Fitting an antibody to a cupin strand

A threonine on a beta strand of the target, a bacterial Cupin 2 conserved barrel domain protein, sits beneath two heavy-chain loops of the starting antibody Fv. The light chain covers an earlier stretch of that strand and a neighboring helix. All structures and binding effects here are computed from a model's assessment of the interface, not measured.

Target: MHRDEFLAALSSEGFNEVVTVTREPNVALDLHAHPFEAKALILEGNLTIRTGRTDDDARTYSAGDVFHLAANIEHSEQYGPEGVSYLVGRK

Starting antibody: VH: QVQLLESGGGLVQPGGSLRLSCAASGFTFSRYFMSWVRQAPGKGLEWVSGILAFRRSTYYADSVKGRFTISRDNSKNTLYLQMNSLRAEDTAVYYCARIDDDEGRRPYFDYWGQGTLVTVSS VL: QSVLTQPPSASGTPGQRVTISCSGSSSILGLSAVSWYQQLPGTAPKLLIYKNNERPSGVPDRFSGSKSGTSASLAISGLQSEDEADYYCSAEDLSKDTWVFGGGTKLTVL

Modelled complex:
Amino acid sequence: MHRDEFLAALSSEGFNEVVTVTREPNVALDLHAHPFEAKALILEGNLTIRTGRTDDDARTYSAGDVFHLAANIEHSEQYGPEGVSYLVGRK
Amino acid sequence: QVQLLESGGGLVQPGGSLRLSCAASGFTFSRYFMSWVRQAPGKGLEWVSGILAFRRSTYYADSVKGRFTISRDNSKNTLYLQMNSLRAEDTAVYYCARIDDDEGRRPYFDYWGQGTLVTVSS
Amino acid sequence: QSVLTQPPSASGTPGQRVTISCSGSSSILGLSAVSWYQQLPGTAPKLLIYKNNERPSGVPDRFSGSKSGTSASLAISGLQSEDEADYYCSAEDLSKDTWVFGGGTKLTVL
Repeated sequence: MHRDEFLAALSSEGFNEVVTVTREPNVALDLHAHPFEAKALILEGNLTIRTGRTDDDARTYSAGDVFHLAANIEHSEQYGPEGVSYLVGRK
Repeated sequence: QVQLLESGGGLVQPGGSLRLSCAASGFTFSRYFMSWVRQAPGKGLEWVSGILAFRRSTYYADSVKGRFTISRDNSKNTLYLQMNSLRAEDTAVYYCARIDDDEGRRPYFDYWGQGTLVTVSS
Repeated sequence: QSVLTQPPSASGTPGQRVTISCSGSSSILGLSAVSWYQQLPGTAPKLLIYKNNERPSGVPDRFSGSKSGTSASLAISGLQSEDEADYYCSAEDLSKDTWVFGGGTKLTVL
């Protein structure tokens, strides 16, 4: 998905807190949750998100991919060897 | 006590080059995005350039793209701006500014240096 | 022309409330948080408001910010002579990975 299409989609879906996030290579965030819904477009690098109880629920997202997390879903994050940059909307 | 101290400004002729430095202290420099913002005499603020904490990406305003190069030396806690092919319209006070790190977000400039004056004149 | 539009000047007398507007496109102010900067004469800018309406430590609560749609506003209540300064709004241009500033507002305290 292109950046402009994604930003237009966030606006039409009522996301009004949009930021660019950049993360360091090879770093992980342990299991956590947020009280907000998040929708993100990967710009550069890659990000692996694990939801649920096992590592088998992991998904890796790369440039052009979109991920979507409902509020309060427990997950962990692993950043790839080049780090990751993404646009994220929250509501 | 975050401190940012710019240096390297001065008088230069059009077409010339100049390198600005910003010495940082009071925080873990390697973890913060850094930026240059300039202000022409009697004018408003203009964002010039930014650099990621781990030097993966650099960003430039269209007005300086291809002429200016931002860089950093994390071992010396120093931010740089190499300015080439200088023009009269580059005359300004150049500020070093820190971008607040909120989980990798880059929303605002929380600390500024005192600035260094660059004058481009024949 | 600046991507963020501010009035070039504003004025008030001590004790009054003054507002300074900042307007931009839906692609910038509709999505990005606004920050505000105060620049006293002859000094560097200082962060005044971030995340639309948050104040850093040390900024008096008579300064407040808001954003609605493509418009943002800085309000100064109980105006004081030391508030005479230039005020700039700023936001990220998410489509370009750049930052933009408003043209600035010169506030005069009469």

That threonine is T22. Numbering runs sequentially along each chain, not by an antibody scheme, and residues without a chain label are the target's. Each candidate is built on and compared with the best so far, the working design.

What comes of heavy-chain F to R at position 54 and G to I at 104? The phenylalanine lies against T22 through P25, and the glycine pairs backbones with T22. Prediction: binding is weaker, and the model cannot place the antibody reliably. Losing the ring or crowding the strand could be responsible.

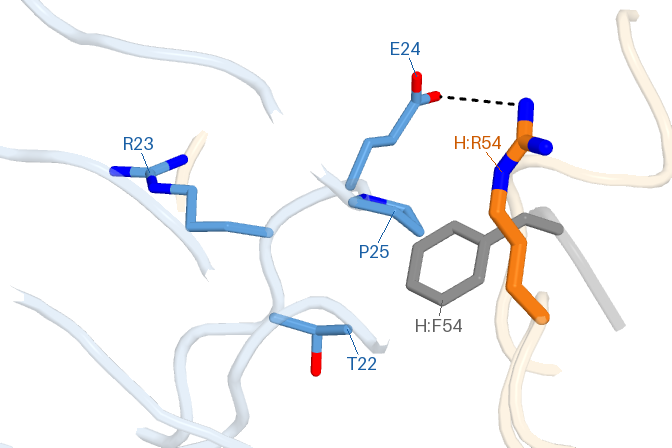
Heavy-chain F to R at 54 beside T22 through P25, with the old side chain gray, the new orange and target residues blue. Dashes in these pictures mark polar contacts in a single prediction; a bond that most other predictions lack is treated as absent in the text.

How about light-chain L to F at position 94, with heavy-chain R to K at 31, L to E at 52 and F to Y at 54? The light-chain leucine rests on L7, V18, V19 and L87. Heavy-chain F54 covers T22 through P25, L52 grazes T22, and R31 has no steady partner. Prediction: binding is stronger, and this becomes the working design. Light-chain F94 meets the same hydrophobic patch, perhaps filling it better. Heavy-chain Y54 contacts T22 and E24, and the heavy chain's backbone pairing shifts from T22 to T20. No swap earns sole credit.

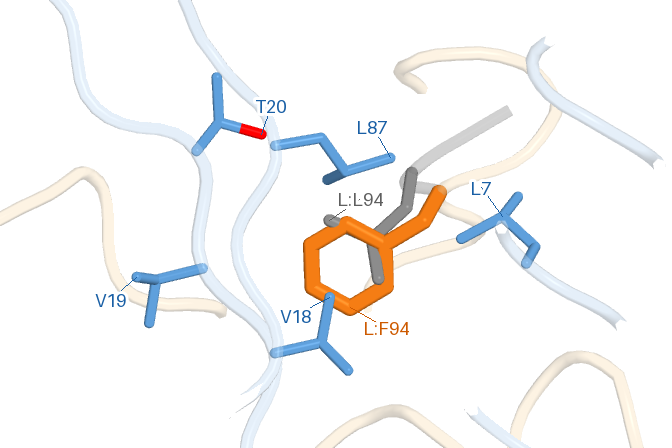
Light-chain L to F at 94 among L7, V18, V19, T20 and L87.

What happens with heavy-chain R to S at position 55 and S to R at 57? The arginine touches T22, salt-bridges E44 and hydrogen-bonds to E82's backbone, while the serine skims E44. Prediction: binding is about unchanged, so the working design stays. Heavy-chain R57 takes over the E44 bridge, suggesting that either position can supply the charge.

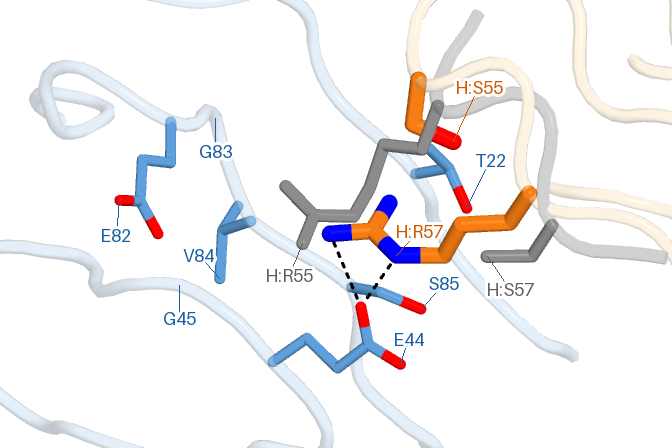
Heavy-chain R to S at 55 and S to R at 57 near T22, E44 and E82.

And heavy-chain E to K at position 52, Y to L at 54, R to I at 55 and R to K at 105? The old residues respectively brush T22 and S85, cover T22 and E24, bridge to E44, and hydrogen-bond to T20. Prediction: these swaps greatly impair binding. No dependable pose emerges, so the cause is unclear, though the ring and the charge facing E44 both go.

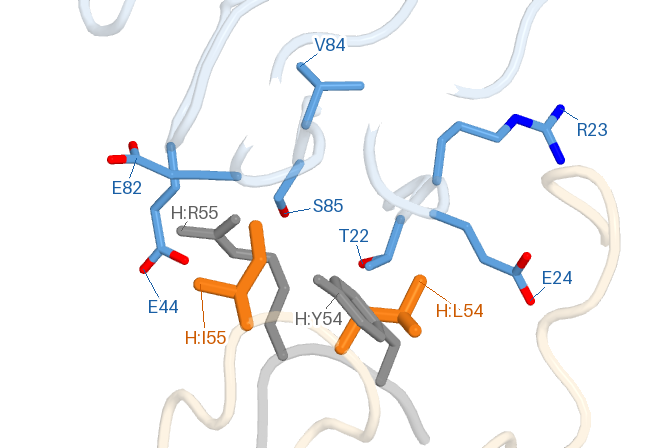
Heavy-chain R to I at 55 and Y to L at 54 near T22, E24 and E44.

What do heavy-chain Y to K at position 54 and R to T at 105 do? The tyrosine contacts T22 and E24, and the arginine bonds to T20. Prediction: the pair is unfavorable. The lysine salt-bridges E24 but leaves T22, while the threonine sits against V19. A solvent-exposed charge pair may be poor compensation for a ring's broad contact.

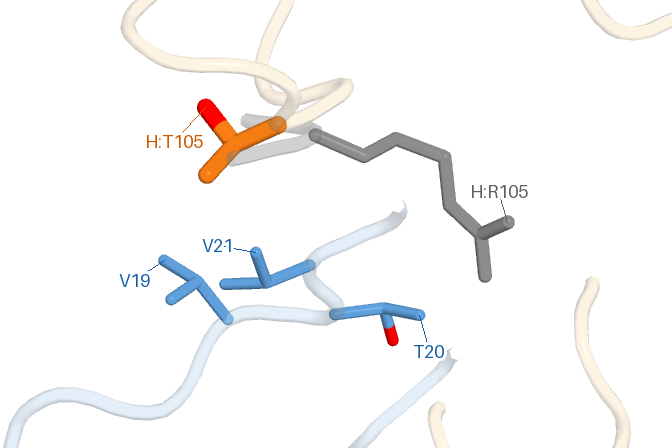
Heavy-chain R to T at 105 beside V19, T20 and V21.

How does the interface take heavy-chain A to P at position 53, I to H at 99, R to V at 105 and P to D at 107? Only the arginine has a steady partner, T20. Prediction: binding improves, and all four carry forward. Heavy-chain V105 lies on V19, a plausible hydrophobic match, and P53 meets T22. Heavy-chain E52 and S57 gain hydrogen bonds to T22 and E44. Threonine at 105 also reached V19, so that contact alone seems insufficient.

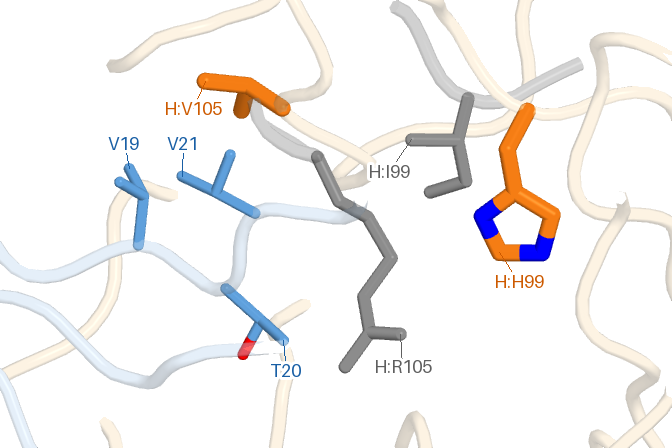
Heavy-chain R to V at 105 and I to H at 99, with V19, T20 and V21.

What about heavy-chain G to N at position 104 and V to I at 105, plus light-chain L to I at 31 and S to T at 95? The glycine is again paired with T22, the valine touches V19, the leucine L7 and V18, and the serine grazes the helix. Prediction: binding holds level, and the working design is kept. The conservative swaps retain their partners. Backbone bonds to T20, T22 and R23 disappear, possibly offset by a salt bridge from heavy-chain E103 to R90.

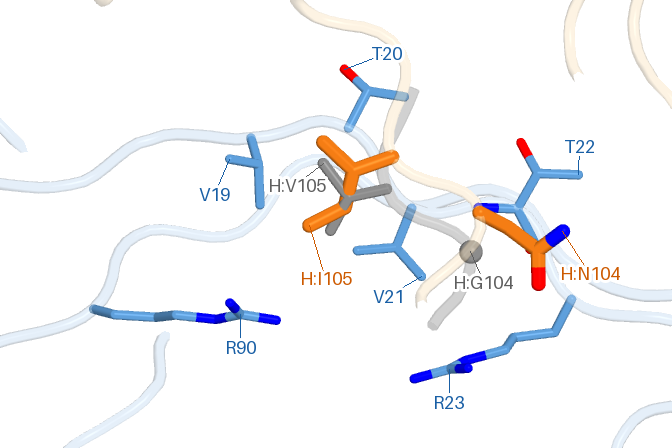
Heavy-chain G to N at 104 and V to I at 105 along V19 through R23, with R90.

Where do heavy-chain D to N at position 101 and light-chain D to A at 97 lead? The first aspartate has no steady contact, and the second salt-bridges R3. Prediction: binding is stronger, giving a new working design. The alanine only brushes R3, while light-chain S95 gains a hydrogen bond to D4. Shedding negative charge may suit this acidic target, but the contacts do not settle the reason.

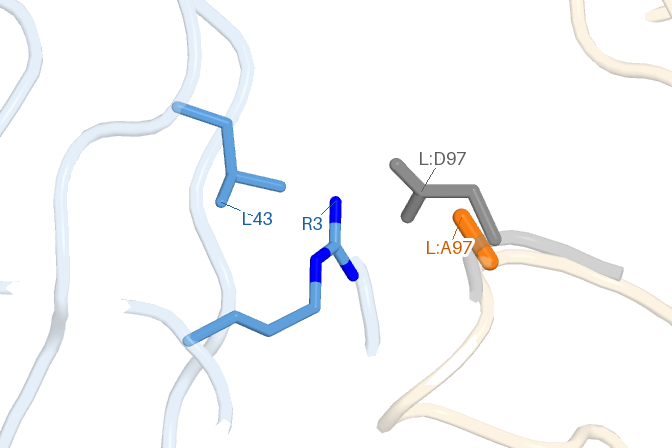
Light-chain D to A at 97 near R3 and L43.

What follows from heavy-chain Y to T at position 54 and G to S at 104, with light-chain L to V at 31 and F to Y at 94? These positions respectively hold T22 through P25, the T22 backbone, V18, and the patch around L87. Prediction: binding is much weaker, with no trustworthy pose. Removing one ring and adding a hydroxyl to another in hydrophobic surroundings are both plausible costs.

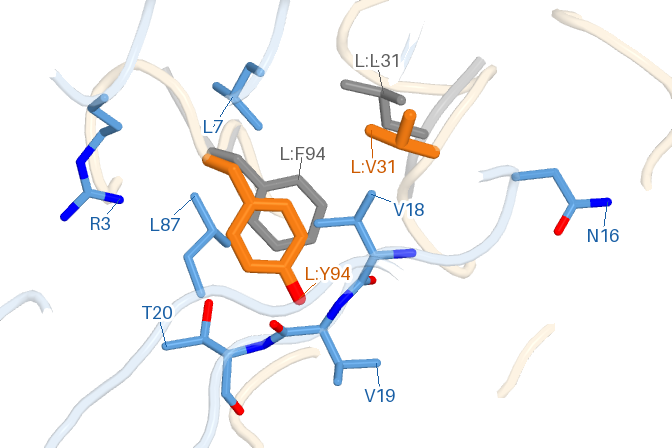
Light-chain F to Y at 94 and L to V at 31, overlaid on the earlier design's pose near L7, V18 and L87.

How do heavy-chain K to R at position 31, G to Y at 104 and R to H at 106 fare alongside light-chain S to N at 95? The lysine skims E24, the glycine and arginine pair with the T22 and T20 backbones, and the serine bonds to D4. Prediction: the set is strongly unfavorable. The tyrosine keeps the pairing and touches R23, but hydrogen bonds to D4, T20 and R23 are lost, as is heavy-chain E52's to T22. The loops probably sit less snugly.

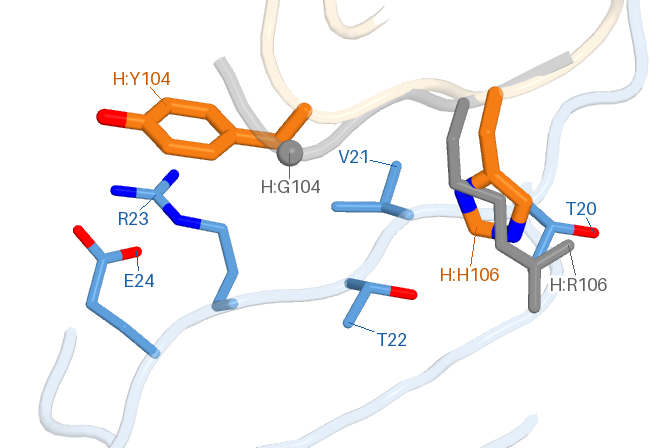
Heavy-chain G to Y at 104 and R to H at 106 along T20 through E24.

What of heavy-chain G to R at position 104, with light-chain G to S at 30, L to V at 31 and A to D at 97? The old residues pair with T22, graze N16, touch V18 and brush R3, respectively. Prediction: binding is far weaker. The R3 salt bridge returns, but the arginine lands beside R23, where like charges probably repel, and heavy-chain bonds to T20 and R23 vanish.

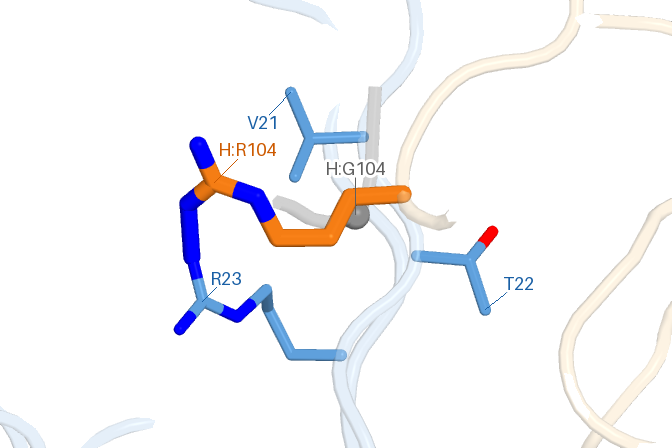
Heavy-chain G to R at 104 beside V21, T22 and R23.

What is the effect of heavy-chain K to R at position 31, P to A at 53, Y to F at 54 and E to D at 103? The lysine skims E24, the proline and tyrosine share T22, and the glutamate makes a backbone hydrogen bond with R23. Prediction: the swaps impair binding. The aspartate adds a salt bridge to R23, but heavy-chain 53 and 54 both leave T22, which may matter more.

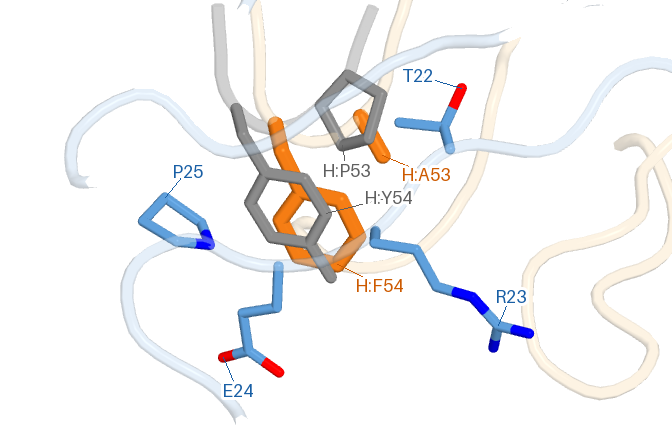
Heavy-chain Y to F at 54 and P to A at 53 beside T22 through P25.

How about heavy-chain P to T at position 53 and G to N at 104, with light-chain L to W at 31 and E to T at 92? Both heavy-chain residues contact T22, the leucine touches V18, and the glutamate hydrogen-bonds to T20. Prediction: binding weakens sharply. The tryptophan spreads across L7, L10, S11, N16 and V18, yet light-chain T92 loses T20 and heavy-chain T53 hardly reaches T22. Extra surface apparently cannot replace these contacts.

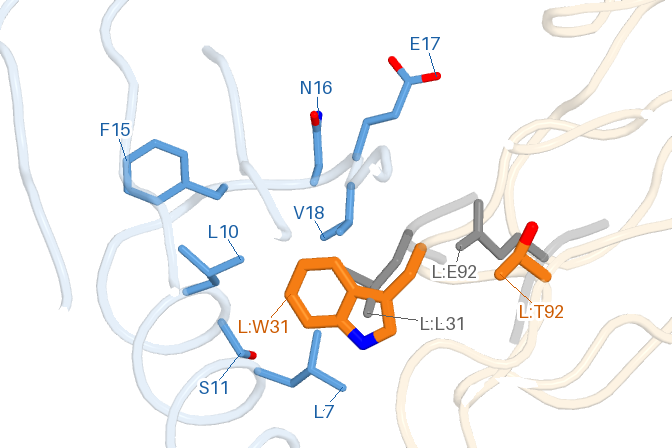
Light-chain L to W at 31 and E to T at 92, with L7, L10, S11 and F15 through V18.

What do heavy-chain G to D at position 104 and R to H at 106 bring? The old residues pair with the backbones of T22 and T20. Prediction: the combination is unfavorable. Both pairings survive, the aspartate salt-bridges R23, and the histidine bonds to T22 as heavy-chain E52 lets go of it. The contacts offer no clear explanation.

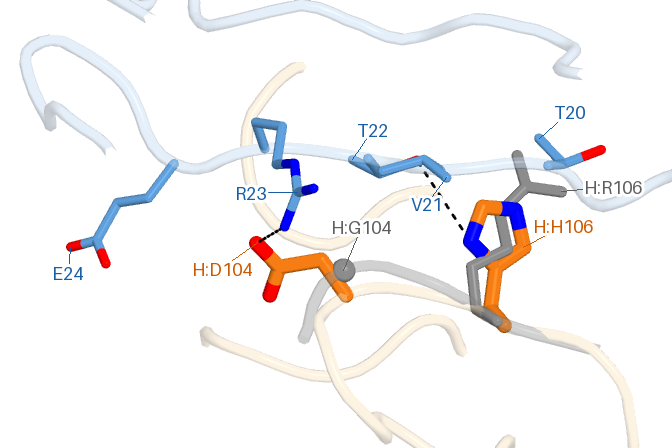
Heavy-chain G to D at 104 and R to H at 106 along T20 through E24.

And heavy-chain S to Y at position 57 with R to S at 106? The serine hydrogen-bonds to E44, and the arginine lies against T20 while pairing with its backbone. Prediction: binding is much weaker. Only the pairing remains, and heavy-chain E52 loses its T22 bond. Side-chain contacts appear to count alongside the backbone's.

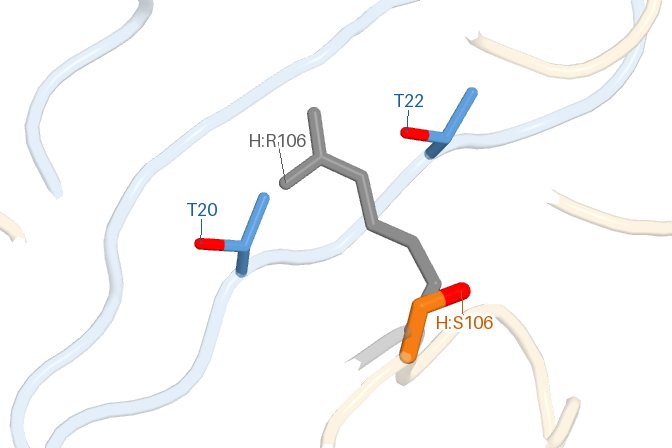
Heavy-chain R to S at 106 beside T20 and T22.

The best design overall is the candidate that added heavy-chain N101 and light-chain A97, with predicted binding far stronger than at the start and a confidently modelled interface.

Final antibody: VH: QVQLLESGGGLVQPGGSLRLSCAASGFTFSKYFMSWVRQAPGKGLEWVSGIEPYRRSTYYADSVKGRFTISRDNSKNTLYLQMNSLRAEDTAVYYCARHDNDEGVRDYFDYWGQGTLVTVSS VL: QSVLTQPPSASGTPGQRVTISCSGSSSILGLSAVSWYQQLPGTAPKLLIYKNNERPSGVPDRFSGSKSGTSASLAISGLQSEDEADYYCSAEDFSKATWVFGGGTKLTVL

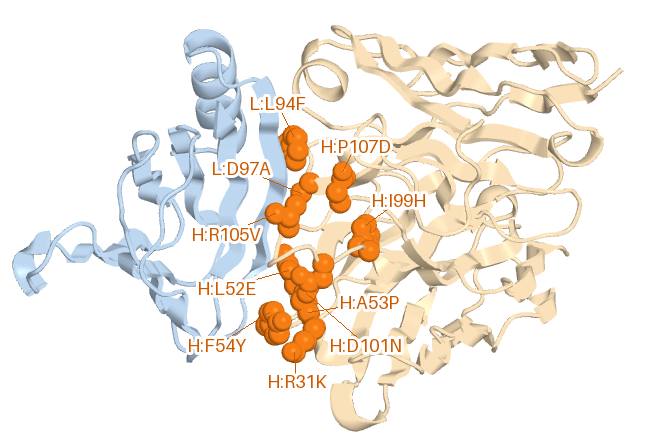
The final complex, target pale blue and antibody pale orange, with side chains that differ from the start as orange spheres.

What does this target want? Since swaps came in groups, each preference is an inference. The predictions favor backbone pairing with T20 and T22 through heavy-chain R106 and G104, with heavy-chain V105 on V19. Around T22 they favor heavy-chain E52 for hydrogen bonding, P53 for close contact and an aromatic ring at 54. E44 suits an arginine at heavy-chain 55 or 57. On the light chain, they favor F94 in the hydrophobic patch, an aliphatic residue at 31 against V18, and hydrogen bonds from E92 to T20 and S95 to D4.

The predictions argue against bulky or charged residues at heavy-chain 104, removing the ring at heavy-chain 54, and shortening heavy-chain R106. Nor do they reward trading close contact with the strand for salt bridges to R3, R23 or E24.